The starting design is an antibody Fv that sits against a mostly helical face of a bacterial cobalamin adenosyltransferase. All structures and effects described here are computed predictions, judged at the interface, and none is measured.

Target: MVMNMDTAKKIIKAAIRHAQENDTLCSVAIVDERGFLVALHRMDRAPIPTVDIARDKAWTAATFRMPSSDIGKFGDPATPGFGFNTQNWNDRLTTIPGGLPIKDGDDIIGGIGVSGGMPEEDVAVCEAALADVTDLC

Starting design: VH: EVQLVQSGAEVKKPGESLKISCKGSGYTDDDVRIGWVRQMPGKGLEWMGIIDLDDSDTRYSPSFQGQVTISADKSITTAYLQWSSLKASDTAMYYCARDGGPGFLTYAYWGQGTLVTVSS VL: DIVMTQTPLSSPVTLGQPASISCRSSQSIKLRGFANSLSWLQQRPGQPPRLLIYKASNRFSGVPDRFSGSGAGTDFTLKISRVEAEDVGVYYCMQYYQRPYTFGGGTKVEIK

Structure prediction before any mutation:
């Protein structure tokens, strides 16, 4: 399938429900497979920086086709490509946990980013939202 | 105060159609999902499916997929459960329950139940 | 599907004595870093189900403090510290971790 607004709205709705269920104030961003923003929701009272952080997490996960935290490997001197995640070549690159690729089978159709809770809470919201809507695929 | 009021008891014959309703009131948010739960006589609870009143997104338990239709009318905050052709084995109590909303209260609110009796 | 297994099937209890009901899920129902997606419901004779406990341990509004929930992951317990006459009924656990939502088979609490 291909990312569209209807799918993005469903994923965001599931993410917000799980965040509310766990008393987490966050922003949720959905991008398509090319990293273009499709939808973003900032919960009332979520910290203002979470908007940009959620978008960057979603972008990173979609374009690198891995969790945003996995980019952190380039901070290890033993890893080929060391220092890649410390360059300012792209404003949207982030190593902060809370971004996951959105998959349809083996295909990545986009990315989700969540910011506002602790790192593991943001990841959990991503995971729960994707599990809640998997039958859309 | 959230309330769910279901339509009255039904006595039907096999092969007849039926549509029962669950009307909600007292909602404090716009994220309302209504679940349907079956209880066969003397048995436990079985989740049938859920509908989101906002966009009519509907999900069924595999055991009930193709057996019933869940629908909604957002304008009157009402969910429906319907059969195109009833069987005697559909004799049961049917509950609706509200899923979601503030405070993380999955199925905090239940309708009074609708008894459906299917006999020849 | 997540299978919810309740024990015992029946719990006859002397008035004023404790009751304990166990529920086990076939897989973990805890979101990473979050609470367990488990509720306890009470169904009194002739009545619809009523929420008692959500998130495994949180009492719903209006539920007496003699009801308590505990457990995590796959093993959960509902306790009634002192059973009263109005506590007669069937108790169900329900997981809302993933669809389809599933219930335990129920535990009948009755006064002996």
């Amino acid at each position: 399938m291909v990312m569209n607004m209807d799918t993005a709205k469903k994923i965001i709705k599931a993410a917000i429900r799980h965040a509310q269920e766990n008393d987490t104030l966050c922003s949720v961003a959905i991008v398509d497979e090319r990293g273009f923003l499709v939808a973003l929701h900032r919960m009332d009272r979520a910290p203002i920086p979470t908007v940009d952080i959620a978008r960057d997490k979603a972008w990173t996960a979609a374009t690198f086709r891995m969790p945003s935290s996995d980019i952190g490997k380039f901070g290890d001197p033993a890893t080929p490509g060391f220092g890649f995640n410390t360059q300012n070549w792209n404003d949207r690159l982030t190593t902060i946990p809370g971004g996951l690729p959105i998959k349809d089978g083996d295909d990545i159709i986009g990315g989700i980013g969540v910011s506002g809770g602790m790192p593991e809470e943001d990841v959990a919201v991503c995971e729960a939202a994707l599990a809640d809507v998997t039958d859309l695929c | 105060e959230v309330q769910l009021v279901q339509s009255g008891a039904e006595v039907k014959k096999p092969g007849e159609s039926l549509k029962i309703s669950c009307k909600g009131s007292g909602y404090t948010d716009d994220d309302v999902r209504i679940g349907w739960v079956r209880q066969m006589p003397g048995k436990g609870l079985e989740w049938m499916g859920i509908i989101d009143l906002d966009d009519s997104d509907t999900r069924y338990s595999p055991s009930f997929q193709g057996q019933v239709t869940i629908s909604a009318d957002k304008s009157i905050t009402t969910a429906y459960l319907q059969w195109s052709s009833l069987k005697a084995s559909d004799t049961a109590m049917y509950y609706c329950a509200r899923d979601g909303g503030p405070g993380f209260l999955t199925y905090a609110y239940w309708g009074q139940g609708t008894l459906v009796t299917v006999s020849s | 599907d997540i299978v919810m297994t309740q024990t015992p099937l029946s719990s006859p209890v002397t008035l004023g004595q404790p009751a304990s009901i166990s529920c086990r899920s076939s897989q973990s129902i805890k979101l990473r870093g979050f609470a367990n997606s488990l509720s306890w419901l009470q169904q009194r004779p002739g009545q619809p189900p009523r929420l008692l406990i959500y998130k495994a341990s949180n009492r719903f509004s209006g539920v007496p403090d003699r009801f308590s929930g505990s457990g995590a992951g796959t093993d959960f317990t509902l306790k009634i510290s002192r059973v009263e006459a109005e506590d007669v009924g069937v108790y169900y656990c329900m997981q809302y971790y993933q669809r389809p939502y599933t219930f335990g088979g129920g535990t009948k609490v009755e006064i002996k």

Numbering is sequential along each chain. Antibody residues are marked heavy or light, and all others belong to the target.

At the start, heavy Asp52 and heavy Asp54 form salt bridges with Lys13, heavy Arg33 lies against Arg17, and heavy Phe104 rests on Glu21. In CDR-L1, light Leu31 touches Ala128, light Arg32 pairs with Glu127, and light Phe34 covers a patch around Ala124. Light Lys55 pairs with Asp23, and light Arg99 with Asp132. Each step is compared with the parent, the best design so far.

## Step 1

What does light Gly33Val + light Phe34Tyr do?

Result: The pair is expected to enhance affinity and is carried forward. Valine packs against Glu120 and Glu121, which glycine only grazes. Tyrosine keeps the old ring's contacts with Asn22, Glu121, Ala124 and Val125, adding hydrogen bonds to Thr24 and the Glu121 backbone. Light Arg32 also gains a salt bridge to Glu120, though light Lys55 releases Asp23. Either substitution could supply the gain.

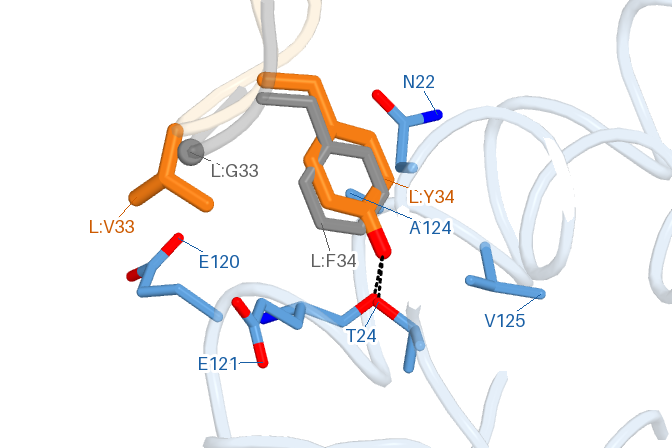
Light Gly33Val + light Phe34Tyr near Thr24, Glu120 and Glu121, with old side chains gray, new ones orange and target residues blue. Only one of the repeated predictions is pictured each time, with dashes for its possible hydrogen bonds; a bond that most other predictions lack is treated as absent in the text.

## Step 2

How does light Leu31Tyr + light Tyr34Phe fare?

Result: It is expected to enhance affinity greatly, and becomes the parent. Where leucine touches only Ala124, light Tyr31 lies along Ala124, Glu127, Ala128 and Ala131. Alanines on successive helical turns offer a flat surface that probably suits a broad ring. Restoring light Phe34 keeps the packing but drops the hydrogen bonds, which therefore seem dispensable.

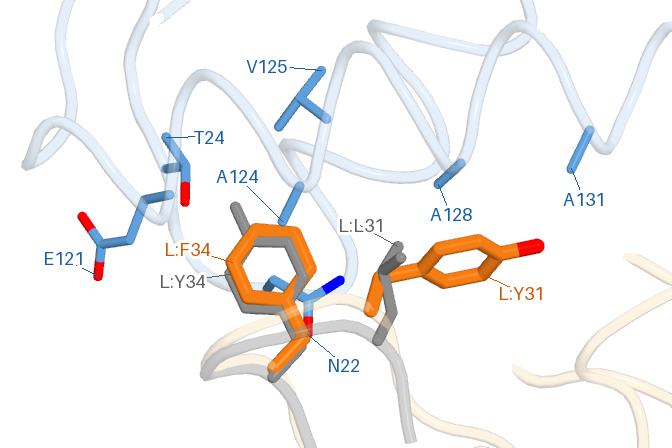
Light Leu31Tyr + light Tyr34Phe beside Thr24, Ala124, Ala128 and Ala131.

## Step 3

What follows from heavy Phe104Ile + light Tyr31Leu?

Result: These substitutions are expected to reduce affinity, so the parent stays. In CDR-H3, phenylalanine rests on Gln20, whereas isoleucine finds no lasting partner and heavy Pro102 takes up that contact. Leucine retains Ala124 and Ala128 but misses Glu127 and Ala131. Both changes give up aromatic surface, and their costs cannot be separated.

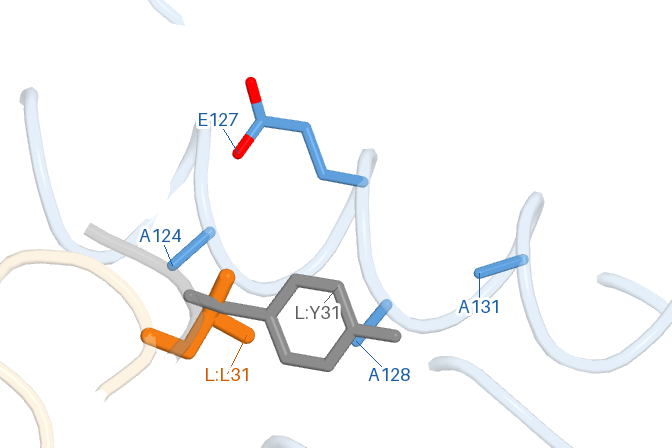
Light Tyr31Leu against Ala124, Glu127, Ala128 and Ala131.

## Step 4

What happens with heavy Arg33Glu + light Lys55Thr?

Result: The change is expected to reduce affinity sharply and is dropped. In the parent, heavy Arg33 packs against Arg17 despite their like charges and pairs with Asp132, while light Lys55 hydrogen-bonds to the Glu21 backbone. Glutamate might look a natural partner for Arg17, but the variant cannot be placed reliably on the target, so its contacts are unknown.

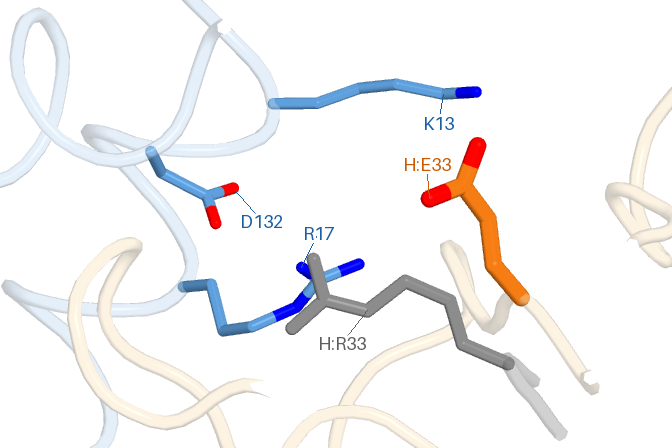
Heavy Arg33Glu with Lys13, Arg17 and Asp132.

## Step 5

How does heavy Asp31Tyr + light Tyr31Leu compare?

Result: It is expected to reduce affinity, and the parent stands. In CDR-H1, a salt bridge to Arg17 gives way to tyrosine packing against Lys13 and Ile16. Light Leu31 touches only Ala124. The new packing apparently cannot repay the combined losses.

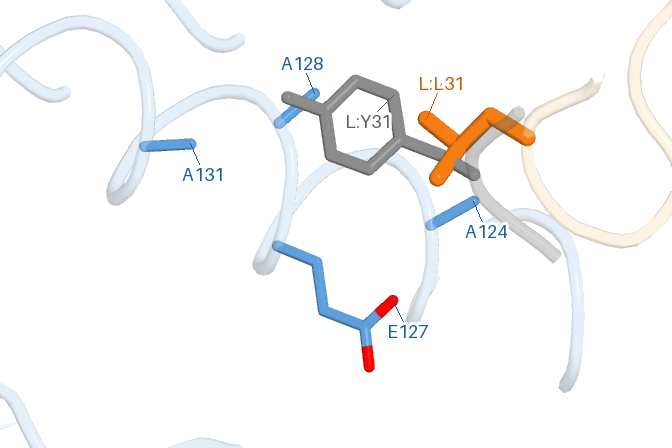
Light Tyr31Leu beside Ala124, Glu127, Ala128 and Ala131.

## Step 6

What about heavy Arg33Ser + light Tyr31Arg?

Result: Expected to reduce affinity, this pair is set aside. The short serine loses Arg17 and Asp132. Light Arg31 lies along Ala124, Glu127 and Ala128, but misses Ala131 and forms no salt bridge with Glu127. Light Arg99 also lets go of Asp132, which may add to the cost.

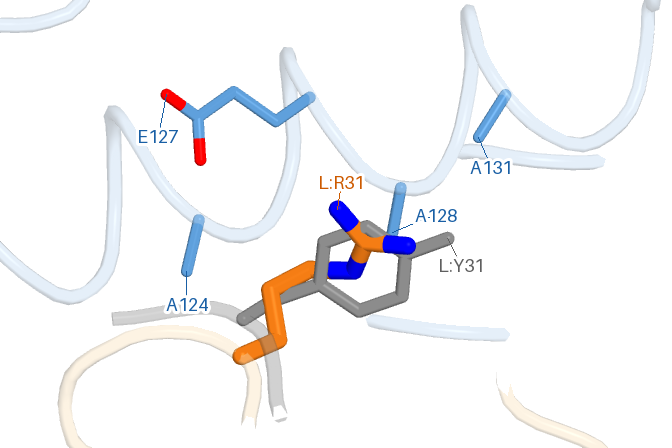
Light Tyr31Arg with Ala124, Glu127, Ala128 and Ala131.

## Step 7

What comes of light Tyr31Trp + light Phe34Ser?

Result: Together they are expected to reduce affinity, and neither is kept. Tryptophan, though larger, touches only Glu127 and Ala128. Serine merely brushes Asn22 and Ala124, vacating the patch that phenylalanine covers. A new backbone hydrogen bond from light Ala35 to Asn22 seems too little to compensate.

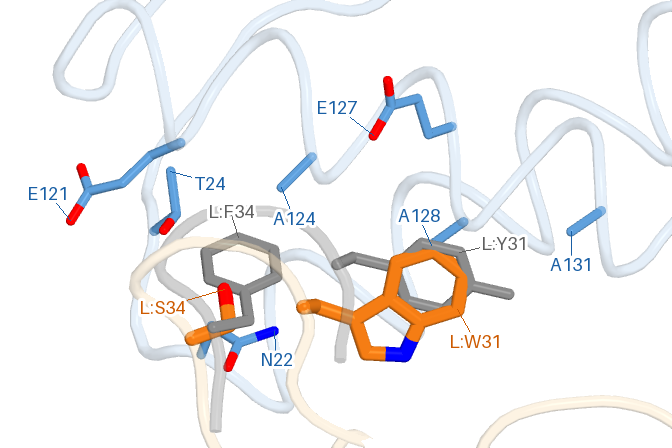
Light Tyr31Trp + light Phe34Ser near Asn22, Ala124, Glu127 and Ala128.

## Step 8

What is the effect of light Tyr31Leu + light Arg32Gly?

Result: The pair is expected to reduce affinity greatly, leaving the parent in place. Light Arg32 bridges to Glu120 and Glu127 while packing along Val123 and Ala124, and glycine has no side chain to do either. With leucine touching only Ala128, CDR-L1 gives up much of its contact with this helix.

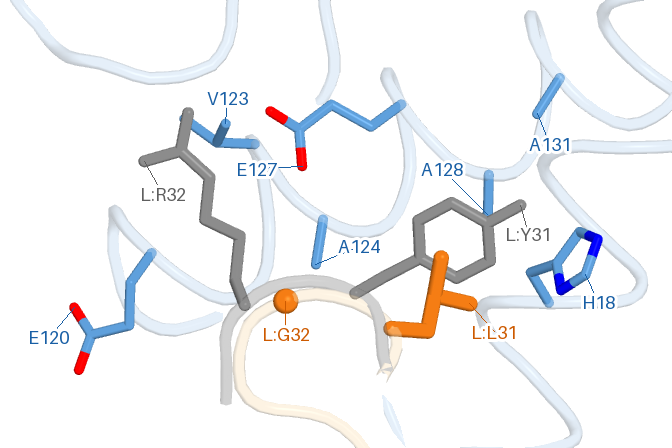
Light Tyr31Leu + light Arg32Gly beside Glu120, Val123, Glu127 and Ala128.

## Step 9

What does heavy Asp52His + heavy Phe104Asp do?

Result: It is expected to reduce affinity and is not adopted. Histidine loses the aspartate's salt bridges to Lys13 and Arg17, while heavy Asp104 brings a negative charge up against Glu21. Both changes plausibly worsen the charge match, and light Arg99 also loses its salt bridge to Asp132.

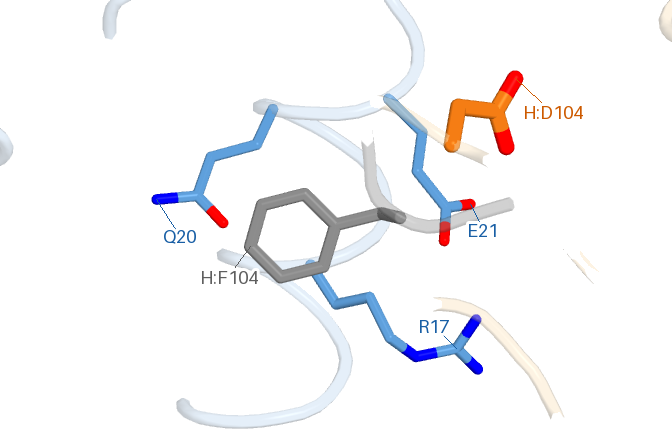
Heavy Phe104Asp near Arg17, Gln20 and Glu21.

## Step 10

How does heavy Asp52Glu + heavy Arg59Lys fare?

Result: These substitutions are expected to enhance affinity, giving a new parent. Glutamate preserves the salt bridges to Lys13 and Arg17. Lysine pairs with Asp135, where arginine only skims the stretch from Asp132 to Asp135. Backbone hydrogen bonds also appear from heavy Leu105 to Glu21 and from light Ala35 to Asn22. The added charge pair may explain the gain, but neither substitution is tested alone.

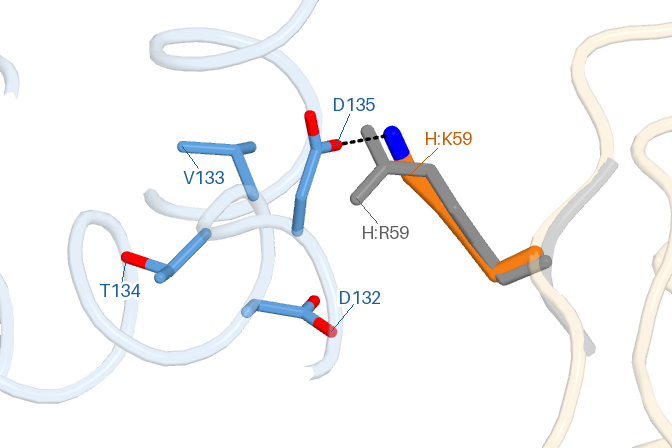
Heavy Arg59Lys beside Asp132, Val133, Thr134 and Asp135.

## Step 11

What happens with heavy Asp54Ser + light Tyr96Trp?

Result: The change is expected to reduce affinity and is dropped. Serine still hydrogen-bonds to Lys13 but lacks the aspartate's charge. Light Tyr96 hardly reaches Glu21, and tryptophan makes no stable contact. Heavy Leu105 also comes away from Arg17 and Glu21, so part of the cost may be indirect.

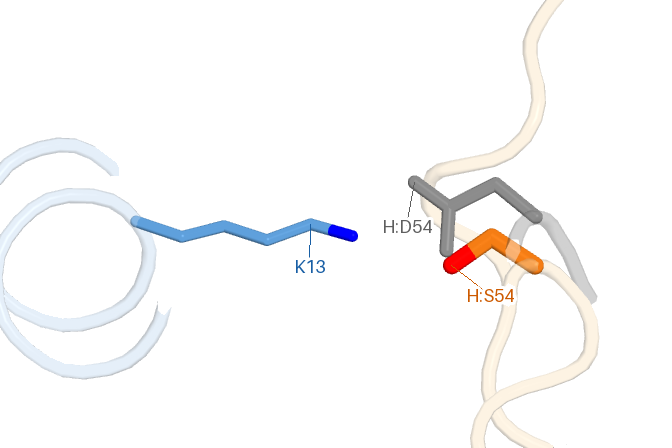
Heavy Asp54Ser next to Lys13.

## Step 12

What follows from heavy Pro102Ala + light Arg99Leu?

Result: This is expected to reduce affinity substantially, so the parent stays. Leucine cannot reproduce the arginine's salt bridge to Asp132 or its hydrogen bond to that residue's backbone. Alanine loses only a glancing contact with Gln20, but removing proline may loosen CDR-H3, where heavy Leu105 stops packing against Arg17 and His18.

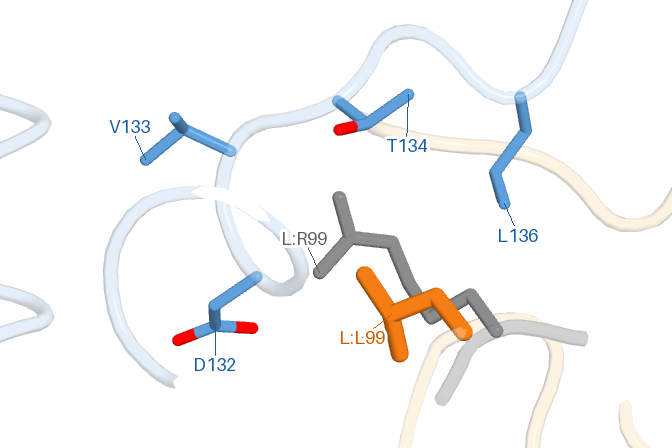
Light Arg99Leu near Asp132, Val133, Thr134 and Leu136.

## Step 13

What about heavy Lys59Arg + light Tyr31Leu?

Result: These reversions are expected to reduce affinity and are not kept. Arginine rests on Leu136 instead of pairing with Asp135, suggesting that positive charge alone does not secure that salt bridge. Leucine again misses Glu127 and Ala131, and the salt bridge from light Arg99 to Asp132 disappears.

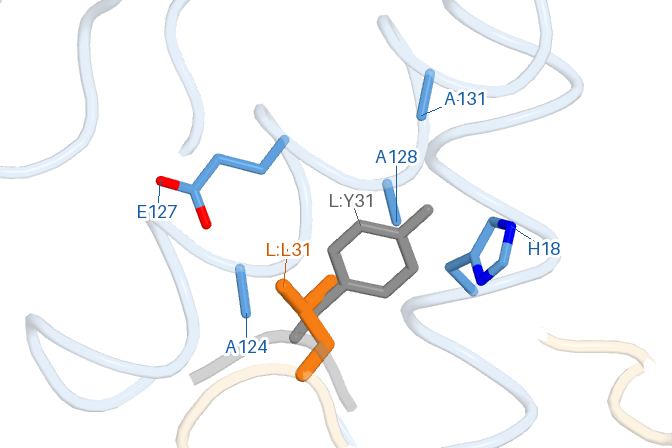
Light Tyr31Leu with His18, Ala124, Glu127, Ala128 and Ala131.

## Step 14

What comes of heavy Asp31Arg + heavy Leu105Lys?

Result: Expected to reduce affinity severely, the pair is discarded. In the parent, heavy Asp31 pairs with Arg17, and heavy Leu105 nestles against Arg17, His18 and Glu21. Added positive charge could repel Arg17, but the variant has no dependable placement from which to confirm this.

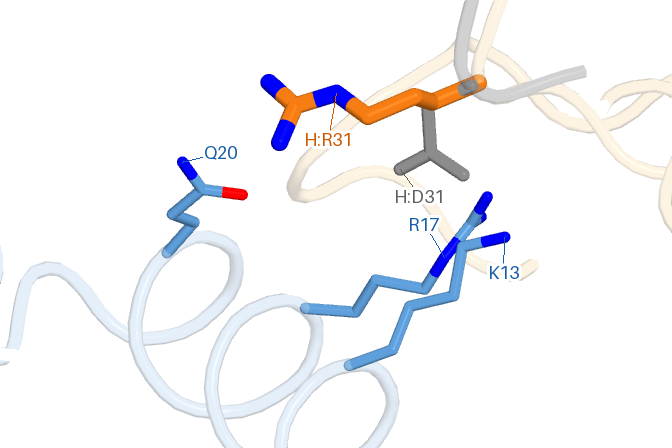
Heavy Asp31Arg with Lys13, Arg17 and Gln20.

## Step 15

How does heavy Arg33Thr + heavy Asp57Met compare?

Result: It is expected to reduce affinity greatly, and the parent stands. Threonine loses the packing against Arg17. Methionine gives up the aspartate's salt bridge and packing with Lys10, and only grazes Asp135. The antibody shifts, breaking the salt bridges of heavy Glu52 and heavy Asp54, so the damage appears to spread across CDR-H2.

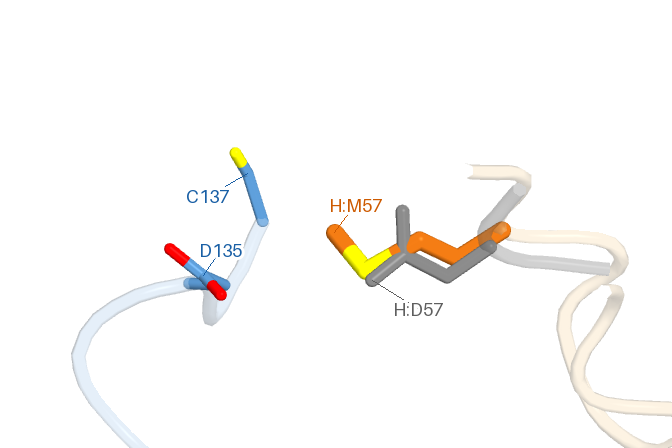
Heavy Asp57Met near Asp135 and Cys137, with the parent overlaid on the new pose.

## Step 16

What does heavy Asp31Asn + light Tyr31Leu do?

Result: Together they are expected to reduce affinity sharply, and neither is kept. Asparagine, similar in size to aspartate but neutral, touches Lys13 instead of pairing with Arg17. Leucine covers only Ala124 and Ala128. The contacts do not explain why the drop is larger than in step 5, which has a different parent.

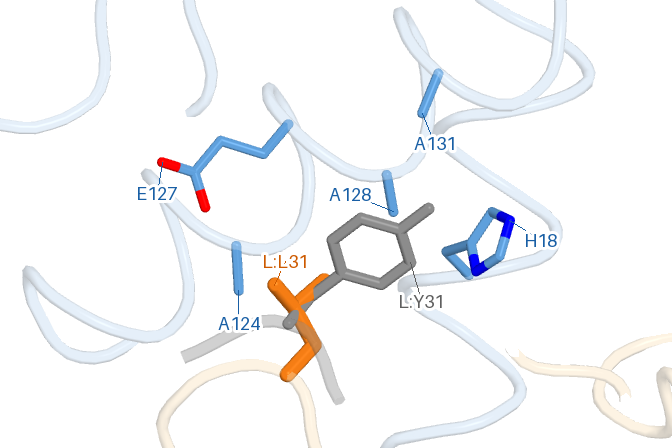
Light Tyr31Leu near His18, Ala124, Glu127, Ala128 and Ala131.

## Step 17

What is the effect of heavy Asp55Ser + light Arg32Gly?

Result: The pair is expected to reduce affinity substantially and is set aside. Serine merely trades a faint contact with Lys13 for one with Lys10. Glycine removes the salt bridges to Glu120 and Glu127, and the antibody shifts, parting heavy Glu52 and heavy Leu105 from Arg17. As in step 8, losing light Arg32 is a plausible cause, though neither step isolates it.

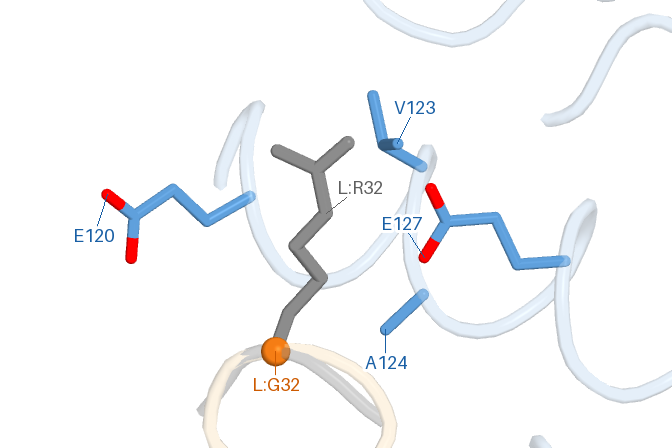
Light Arg32Gly beside Glu120, Val123, Ala124 and Glu127.

## Which design ranks highest?

The step 10 design does, and it is expected to enhance affinity greatly over the start. It carries heavy Asp52Glu + heavy Arg59Lys + light Leu31Tyr + light Gly33Val.

Final design: VH: EVQLVQSGAEVKKPGESLKISCKGSGYTDDDVRIGWVRQMPGKGLEWMGIIELDDSDTKYSPSFQGQVTISADKSITTAYLQWSSLKASDTAMYYCARDGGPGFLTYAYWGQGTLVTVSS VL: DIVMTQTPLSSPVTLGQPASISCRSSQSIKYRVFANSLSWLQQRPGQPPRLLIYKASNRFSGVPDRFSGSGAGTDFTLKISRVEAEDVGVYYCMQYYQRPYTFGGGTKVEIK

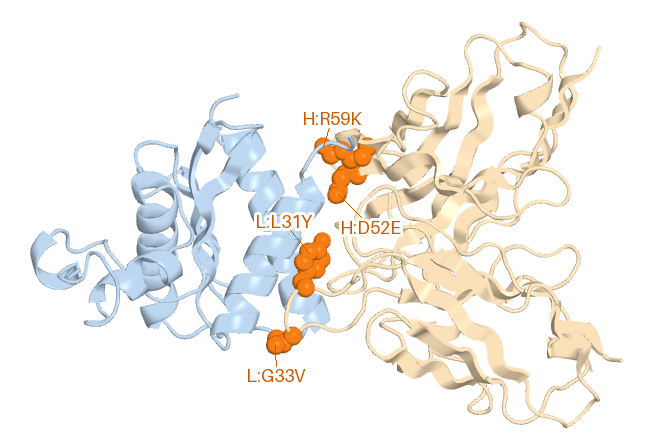
The final complex, with the target pale blue, the antibody pale orange and side chains that differ from the start as orange spheres.

## What does this target want from a binder?

Along the helix from Glu120 to Asp132, the predictions favor broad packing flanked by positive charge. Light Tyr31 covers the alanines, light Val33 meets Glu120 and Glu121, and light Phe34 spans Asn22 and Val125. Light Arg32 pairs with Glu120 and Glu127, light Arg99 with Asp132, and heavy Lys59 with Asp135 just beyond.

Opposite Lys10, Lys13 and Arg17, they favor acids: heavy Asp31, heavy Glu52, heavy Asp54 and heavy Asp57. Heavy Leu105 adds nonpolar packing, and light Lys55 holds the Glu21 backbone. Heavy Arg33 is the exception to simple charge matching, since every variant replacing it ranks lower.

The predictions argue against neutralizing or reversing the paired charges, placing an acid beside Glu21, replacing light Tyr31, or cutting light Arg32 or light Phe34 down to a small residue. Because substitutions come in pairs, these preferences are firmer as a pattern than at any single position.